Reading a nanobody interface, swap by swap

The target is a DUF6129 domain-containing protein from Betaproteobacteria, and the sequence shown may be just one domain of it. Its binding site combines an acidic helical patch with neighbouring strands and loops that offer nonpolar side chains and exposed backbone.

Target: MISNDILGAVAAMVSEQGAGEAVVSTMRVRWPNLRFTYCSDDDMPPRLGPALTGPGFNLYLIANGDHCLALTKDPDVAIGVVVAEVVED

The binder is a 119-residue nanobody that approaches this site with its three CDR loops.

Starting design: QVQLAETGGGLVQPGGARTLSCAASESISDINRLGWYRQAPGKPRELVAEIAAKGKTTYGDSLKGRFTISRDNAANTVNLQMNNLAPEDTALYYCNAKNIIYYGFISYWGQGTQVTVSS

Backbone model:
């Protein structure tokens, strides 16, 4: 389960520190029972939109999948967050 | 588990063109990255082209803009158009699919299709 408070805290960390592996490593220390992944937003499937949009990044919720991350919009089944960097060109 | 099948290889004369196609066992709209790699004898496997889920493309440096990757969601294929082929392009061409896992990417590979450029 991932609350709006956790999403807000994650978004604040990305806004302050920038999207990347460094901020995701900090998130793993702060919430050791949750999963965090960093990638480019270009890699995210277009069918499922972000749970939260921010300046230069999107956050997506992750649920359990067979052997890959399963995206969800349901916070009750979410086990983690994808921090997806948005690069304008 | 994603299974990939390449088609379109064969013998080509220098300056010729060829399209490679890769069929996937799962919907390509759910795959994070799709791409083509190649390996010439005695050389490491190298990136030819990738296409991300939202359509961004990346090409290997040595290709000088001669190759174009595209996806066909209706056919569930990822395609590589190769133009102005030279003997240096002779290689085994592999389709690749990458999916995000919580610590990085996992790759799936096809068995490869041979492209041979000779005069």
């Amino acid at each position: 389960m991932i609350s709006n408070d956790i999403l807000g805290a994650v978004a604040a960390m990305v806004s302050e520190q920038g999207a990347g592996e460094a901020v995701v490593s900090t998130m793993r220390v702060r919430w050791p029972n949750l999963r965090f992944t960093y990638c480019s937003d270009d890699d995210m499937p277009p069918r499922l939109g972000p749970a939260l949009t921010g300046p230069g990044f999107n956050l997506y919720l992750i649920a359990n999948g067979d052997h890959c991350l399963a995206l969800t919009k349901d916070p009750d089944v979410a086990i983690g967050v994808v921090v997806a960097e948005v690069v304008e060109d | 588990q994603v299974q990939l099948a390449e088609t379109g290889g064969g013998l080509v004369q220098p300056g010729g063109a060829r399209t490679l196609s890769c069929a996937a066992s799962e919907s390509i709209s759910d795959i994070n990255r799709l791409g083509w790699y190649r390996q010439a004898p005695g050389k490491p496997r190298e990136l030819v082209a990738e296409i991300a889920a939202k359509g961004k493309t990346t090409y290997g440096d040595s290709l000088k803009g001669r190759f174009t990757i595209s996806r066909d969601n209706a056919a569930n294929t990822v395609n590589l158009q190769m133009n102005n082929l030279a003997p240096e392009d002779t290689a085994l061409y592999y389709c690749n699919a990458k999916n995000i896992i919580y610590y990085g990417f996992i790759s799936y590979w096809g068995q490869g299709t041979q492209v041979t450029v000779s005069s």

Residues are numbered sequentially along each chain, not by an antibody scheme. All structures and binding effects here are predicted by computer rather than measured in a laboratory. Each variant is built on and compared with the working design, meaning the best so far.

The first variant combines Ser29Glu and Ile100Thr. In the binder's CDR1, Ser29 grazes the target's Pro45 and Arg47. In CDR3, Ile100 rests against the target's Met44 and Leu69 and shares a backbone hydrogen bond with Leu69. Do these swaps tighten or loosen binding?

Prediction: Loosened, by the look of it. Glu29 stays peripheral, while Thr100 only brushes the target's Cys39 and Asp43. The binder shifts, its Ile101 settling against Cys39 and Met44 and its Tyr102 letting go of the target's Arg35 and Thr37. Small, polar threonine may suit this nonpolar patch poorly, though neither swap is tested alone. The starting design stays.

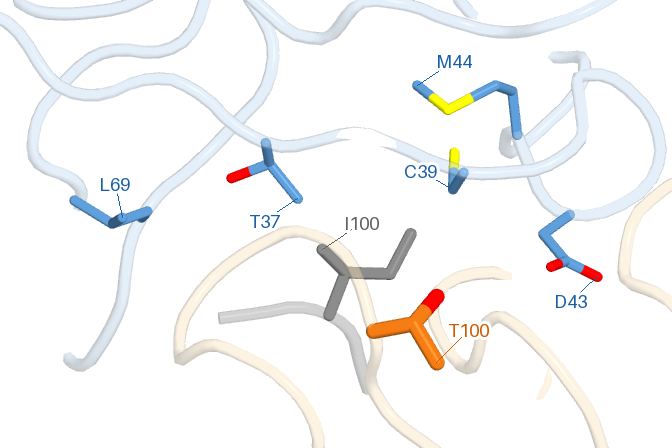
Ile100Thr near the target's Cys39, Asp43, Met44 and Leu69, with the old side chain gray, the new one orange and target residues blue. These views use one predicted model apiece and draw its polar contacts as dashes; the text follows the consensus of the predictions, so the two can differ.

The binder's Arg33, in CDR1, forms a salt bridge with the target's Asp43. Lys54, in CDR2, pairs with the target's Asp41, lies against Asp42 and Met44, and hydrogen-bonds to Tyr60 and, backbone to backbone, to Asp42. After Arg33Asn and Lys54Asn, does the binder hold on more or less strongly?

Prediction: Much less strongly, it seems. No reliable bound arrangement emerges, and the variant is dropped. Asparagine is short and neutral, so the pair probably costs both reach and charge attraction at the acidic patch.

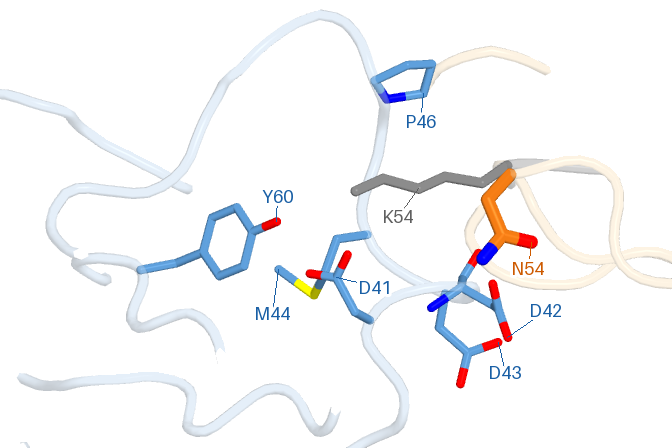
Lys54Asn, laid onto the earlier pose, near the target's Asp41, Asp42, Met44 and Tyr60.

The binder's Ala52, in CDR2, sits against the target's Asp42, while Ile100 meets Met44 and Leu69. Do Ala52Tyr and Ile100Asp compromise recognition of the target?

Prediction: Yes, recognition is badly compromised, and the complex cannot be modelled with confidence. Tyrosine may crowd Asp42, and aspartate would bring charge into nonpolar surroundings. Either could be responsible, and neither is kept.

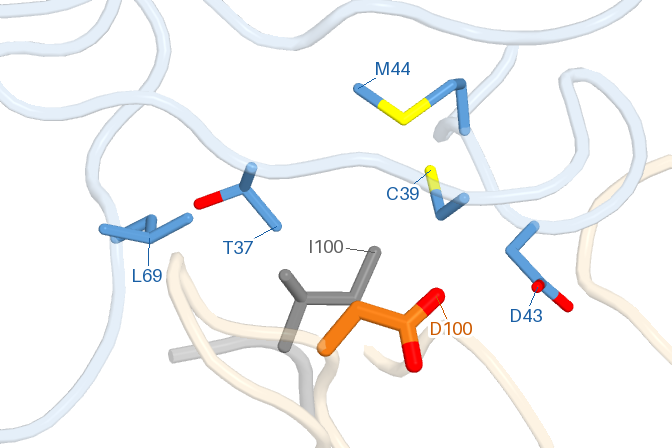
Ile100Asp, superimposed on the earlier pose, near the target's Cys39, Met44 and Leu69.

Further along CDR3 from Ile100, the binder's Tyr102 leans on the target's Arg35 and hydrogen-bonds through its backbone to Thr37. Could Ile100Met with Tyr102Asp boost affinity?

Prediction: Yes, the pair likely boosts binding. Met100 keeps the backbone bond to Leu69 and now nestles against the target's Thr37, Leu69 and Val82. Asp102 retains tyrosine's contacts and adds a salt bridge with Arg35. A flexible nonpolar chain and a complementary charge are both plausible gains, and their shares cannot be separated. This becomes the working design.

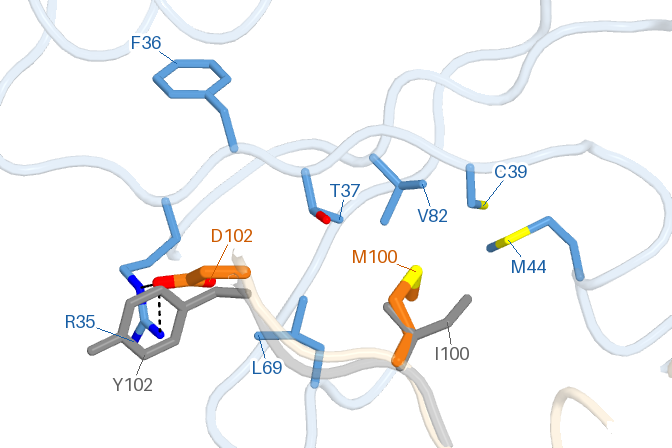
Ile100Met and Tyr102Asp with the target's Arg35, Thr37, Leu69 and Val82.

The binder's Asn32, in CDR1, hydrogen-bonds to the backbone of the target's Asp43, and Phe105, in CDR3, rests against that same residue. Do Asn32Leu and Phe105Tyr raise, lower or preserve binding?

Prediction: They lower it sharply, leaving no trustworthy pose. Leucine's side chain cannot replace asparagine's hydrogen bond, which is one possible cause, though this variant cannot clear the added tyrosine hydroxyl. The working design stands.

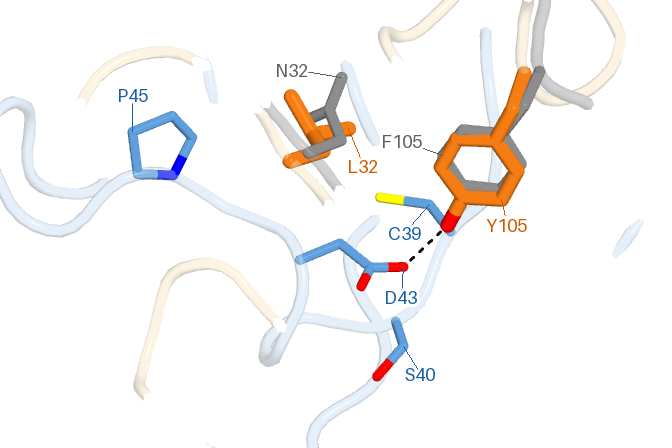
Asn32Leu and Phe105Tyr near the target's Cys39, Asp43 and Pro45.

Back in CDR2, Ala52 touches the target's Asp42, and Lys54 ties together Asp41, Asp42, Met44 and Tyr60. With Ala52Leu and Lys54His, is binding tightened or loosened?

Prediction: Greatly loosened, by the look of it, with no convincing placement on the target. Leucine may be too large for alanine's spot, and histidine is shorter than lysine and mostly uncharged at neutral pH. Both swaps are discarded.

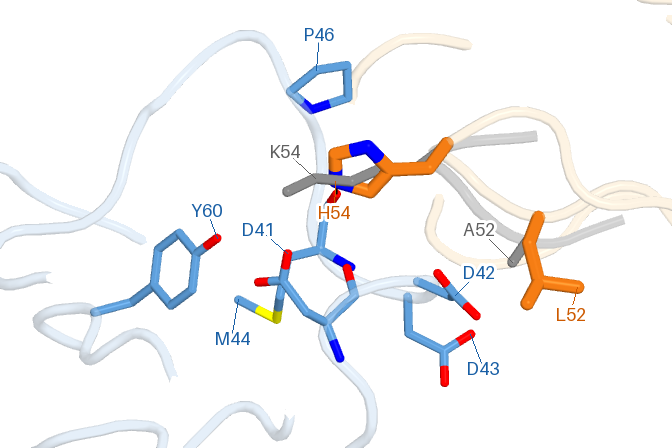
Ala52Leu and Lys54His beside the target's Asp41, Asp42, Met44 and Tyr60.

Also in CDR2, the binder's Lys56 lies against the target's Asp42 and forms a salt bridge with it. After Lys56Arg, does the binder hold on more or less strongly?

Prediction: Apparently neither; binding looks about the same. Arg56 keeps the Asp42 contacts, pairs with the target's Asp89 and hydrogen-bonds to the backbone of Val87. Such polar contacts may gain little over contact with water. The working design keeps lysine.

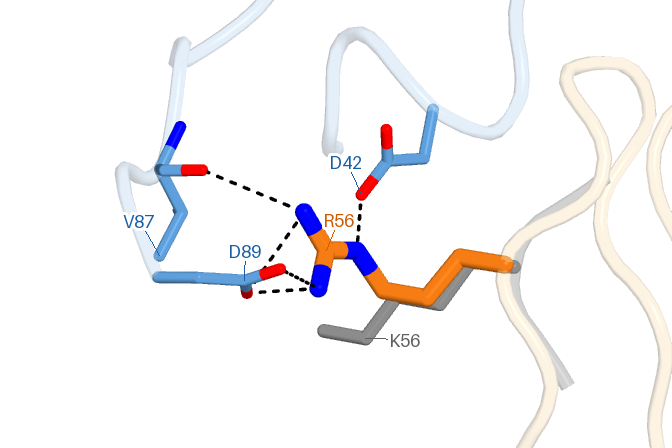
Lys56Arg with the target's Asp42, Val87 and Asp89.

The binder's Arg33 touches and pairs with the target's Asp43, while Met100 sits among Thr37, Leu69 and Val82. Do Arg33Lys and Met100Glu compromise recognition?

Prediction: Yes, severely, and no dependable complex is found. Burying glutamate among nonpolar groups is probably costly. Lysine preserves the charge at 33 but not arginine's shape, so it may contribute too. The variant is set aside.

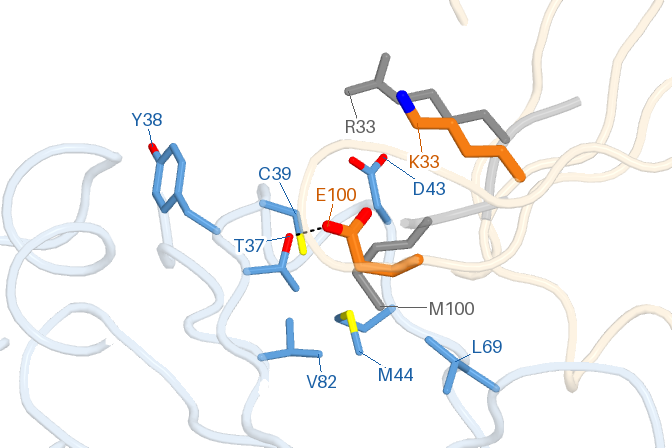
Arg33Lys and Met100Glu near the target's Thr37, Asp43, Leu69 and Val82.

In CDR3, Asp102 pairs with the target's Arg35 and bonds through its backbone to Thr37, while Phe105 rests on Asp43. Could Asp102Gln with Phe105Ile boost affinity?

Prediction: No, binding likely falls a long way, and the pose becomes uncertain. Glutamine gives up the salt bridge, and isoleucine gives up a flat ring. Since neutral tyrosine at 102 allows a pose in the starting design, lost charge may not be the whole story. Neither swap is retained.

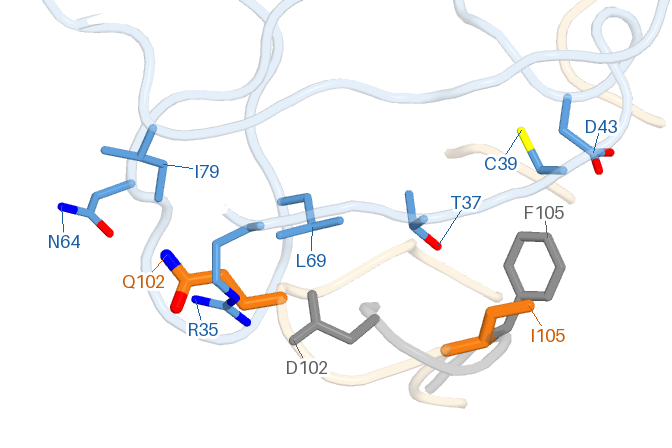
Asp102Gln and Phe105Ile, laid onto the earlier pose, near the target's Arg35, Thr37 and Asp43.

The binder's Asp30, in CDR1, forms a salt bridge with the target's Arg47. Ala53, in CDR2, touches Asp43 and shares a backbone hydrogen bond with Asp42. Do Asp30Glu and Ala53Arg raise, lower or preserve binding?

Prediction: They lower it greatly, with no credible docking. Arginine's charge suits an acidic patch, but its bulk may not fit where the backbones meet. The longer glutamate could also disturb the Arg47 pairing. The working design is unchanged.

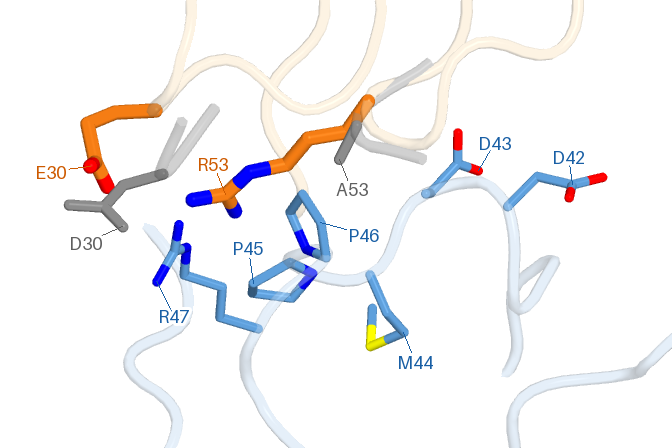
Asp30Glu and Ala53Arg near the target's Asp42, Asp43 and Arg47.

The binder's Met100 contacts the target's Thr37, Leu69 and Val82, with a backbone bond to Leu69. With Met100Leu alone, is binding tightened or loosened?

Prediction: Tightened, by the look of it. Leu100 keeps those contacts and also meets the target's Cys39. Its branched end probably fills the nonpolar hollow more snugly, with less flexibility to lose on binding. Leu100 joins the working design.

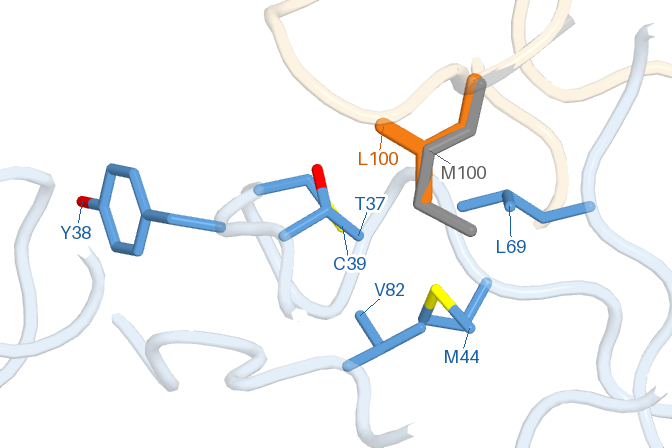
Met100Leu among the target's Thr37, Cys39, Leu69 and Val82.

Next door in CDR3, the binder's Asn99 rests against the target's Cys68. After Asn99Val, does the binder hold on more or less strongly?

Prediction: Less strongly, it seems. Val99 still touches Cys68, so the contacts do not explain the decline. Branching close to the backbone might sit awkwardly in this loop. Asparagine stays.

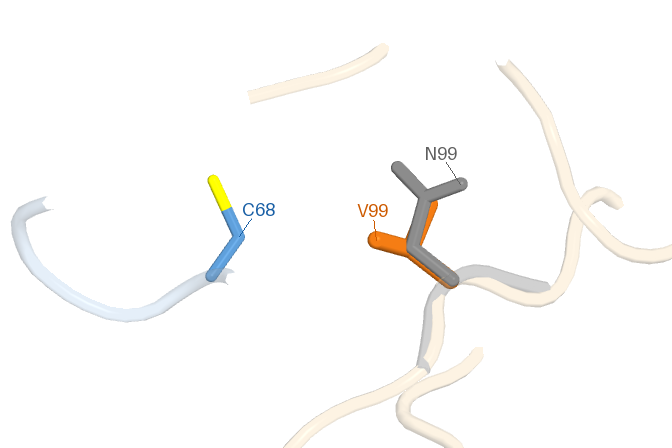
Asn99Val beside the target's Cys68.

Leu100 fits among the target's Thr37, Cys39, Leu69 and Val82 and makes the backbone bond to Leu69. Does Leu100Trp compromise recognition?

Prediction: Yes, recognition suffers. Trp100 touches Cys39 and Asp43 and hydrogen-bonds to Asp43, but loses Thr37, Leu69 and Val82. The binder's Ile101 and Asp102 lose their backbone bonds to Thr37, and Arg33 no longer nestles against Asp43. The ring is probably too large for the hollow and displaces the loop. Leucine remains.

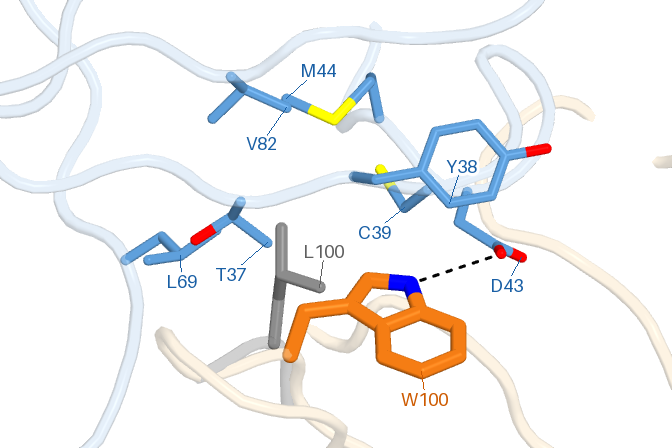
Leu100Trp near the target's Thr37, Cys39, Asp43, Leu69 and Val82.

The binder's Phe105 still lies against the target's Asp43. Could Phe105Tyr, this time by itself, boost affinity?

Prediction: No, binding likely stays level. Tyr105 keeps the contact and adds a hydrogen bond to Asp43, perhaps merely replacing one to water. This tolerance points to Asn32Leu as the likelier problem in the earlier pair, although position 100 has changed since. Phenylalanine is kept.

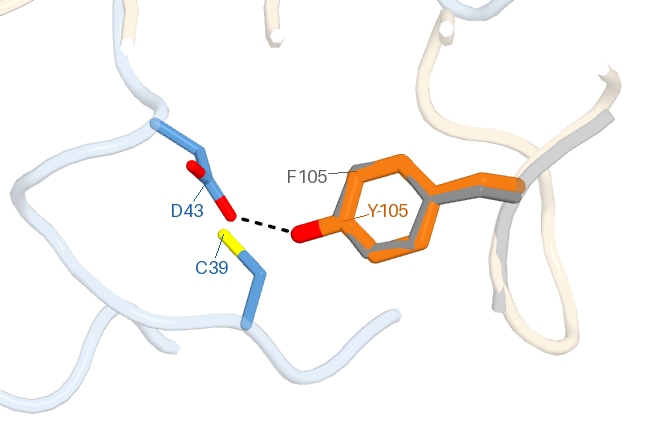
Phe105Tyr with the target's Cys39 and Asp43.

The binder's Lys56 pairs with the target's Asp42, and Asn99 touches Cys68. Do Lys56Arg and Asn99Leu together raise, lower or preserve binding?

Prediction: They raise it. Arg56 keeps its hold on Asp42 and hydrogen-bonds to the backbone of the target's Val87. Leu99 stays against Cys68, and the binder's Asn32 now also rests on Asp43. Arginine alone made little difference in an earlier background, which hints at leucine, whose branch lies farther out than valine's. Leu99 is not tested alone, however, and both swaps enter the working design.

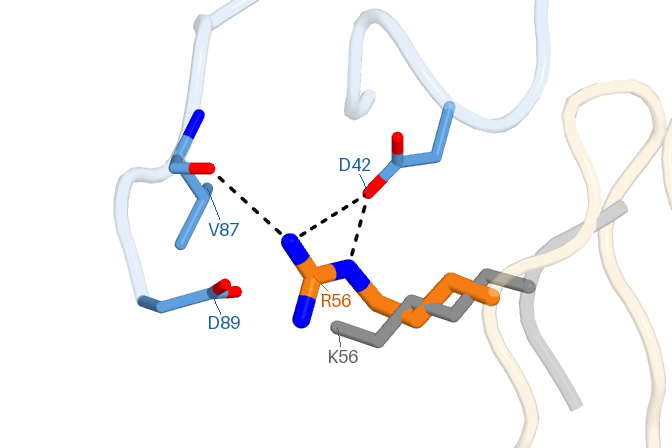
Lys56Arg alongside the target's Asp42, Val87 and Asp89.

Asn32 now touches the target's Asp43 and bonds to its backbone, while Arg56 engages Asp42 and Val87. With Asn32Asp and Arg56Ala, is binding tightened or loosened?

Prediction: Much loosened, by the look of it, and no pose can be trusted. The pair puts a negative charge beside the acidic patch and removes a positive one, probably making the surfaces less compatible. It is not carried forward.

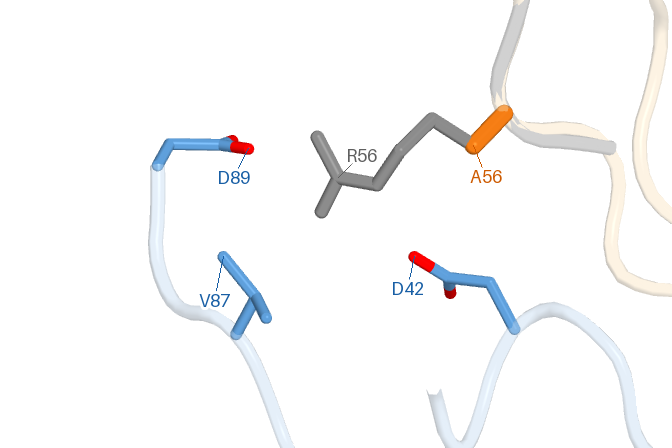
Arg56Ala, placed on the earlier pose, near the target's Asp42, Val87 and Asp89.

Start again from Asn32 on the target's Asp43 and Arg56 on Asp42 and Val87. After Asn32His and Arg56Asn, does the binder hold on more or less strongly?

Prediction: Far less strongly, it seems, again without a reliable complex. Histidine may not reproduce asparagine's bonding geometry, and asparagine at 56 cannot form a salt bridge. The blame cannot be divided, and the working design stands.

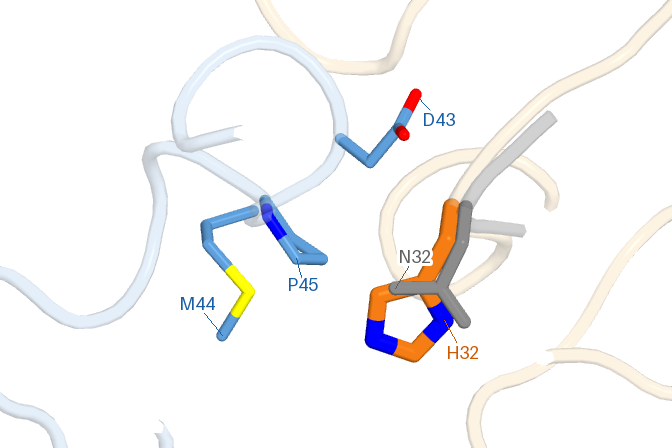
Asn32His near the target's Asp43, Met44 and Pro45.

The best design overall is therefore the one carrying Lys56Arg, Asn99Leu, Ile100Leu and Tyr102Asp. It is predicted to bind far better than the start, with moderate confidence in the modelled interface.

Final design: QVQLAETGGGLVQPGGARTLSCAASESISDINRLGWYRQAPGKPRELVAEIAAKGRTTYGDSLKGRFTISRDNAANTVNLQMNNLAPEDTALYYCNAKLLIDYGFISYWGQGTQVTVSS

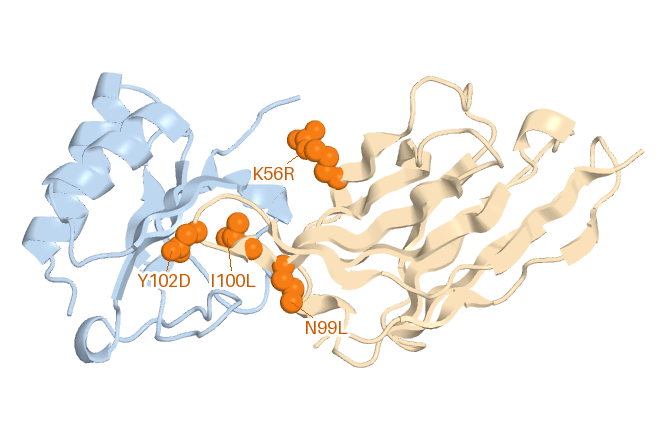
The final complex, with the target pale blue, the binder pale orange and side chains that differ from the start as orange spheres.

What does this target want from a binder? The predictions favor positive side chains around its Asp41, Asp42 and Asp43, supplied by the binder's Arg33, Lys54 and arginine or lysine at 56. They also favor keeping Asn32 for its bond to the target's backbone, small alanines at 52 and 53, and Asp30 and Asp102 opposite the target's Arg47 and Arg35. Most of these preferences rest on paired swaps, so individual contributions remain uncertain.

The clearest preference is at binder position 100, where a medium-sized nonpolar side chain, leucine above all, fits among the target's Thr37, Cys39, Leu69 and Val82. Backbone bonds from positions 100 to 102 fasten CDR3 to Leu69 and Thr37. Leucine at 99, accompanied by Arg56, suits Cys68, and either phenylalanine or tyrosine serves at 105.

The predictions argue against tryptophan at 100, valine at 99 and, less directly, polar or acidic residues at 100, bulk at 52 and 53, and loss of positive charge facing the acidic patch. An extra hydrogen bond or salt bridge does not by itself ensure better predicted binding.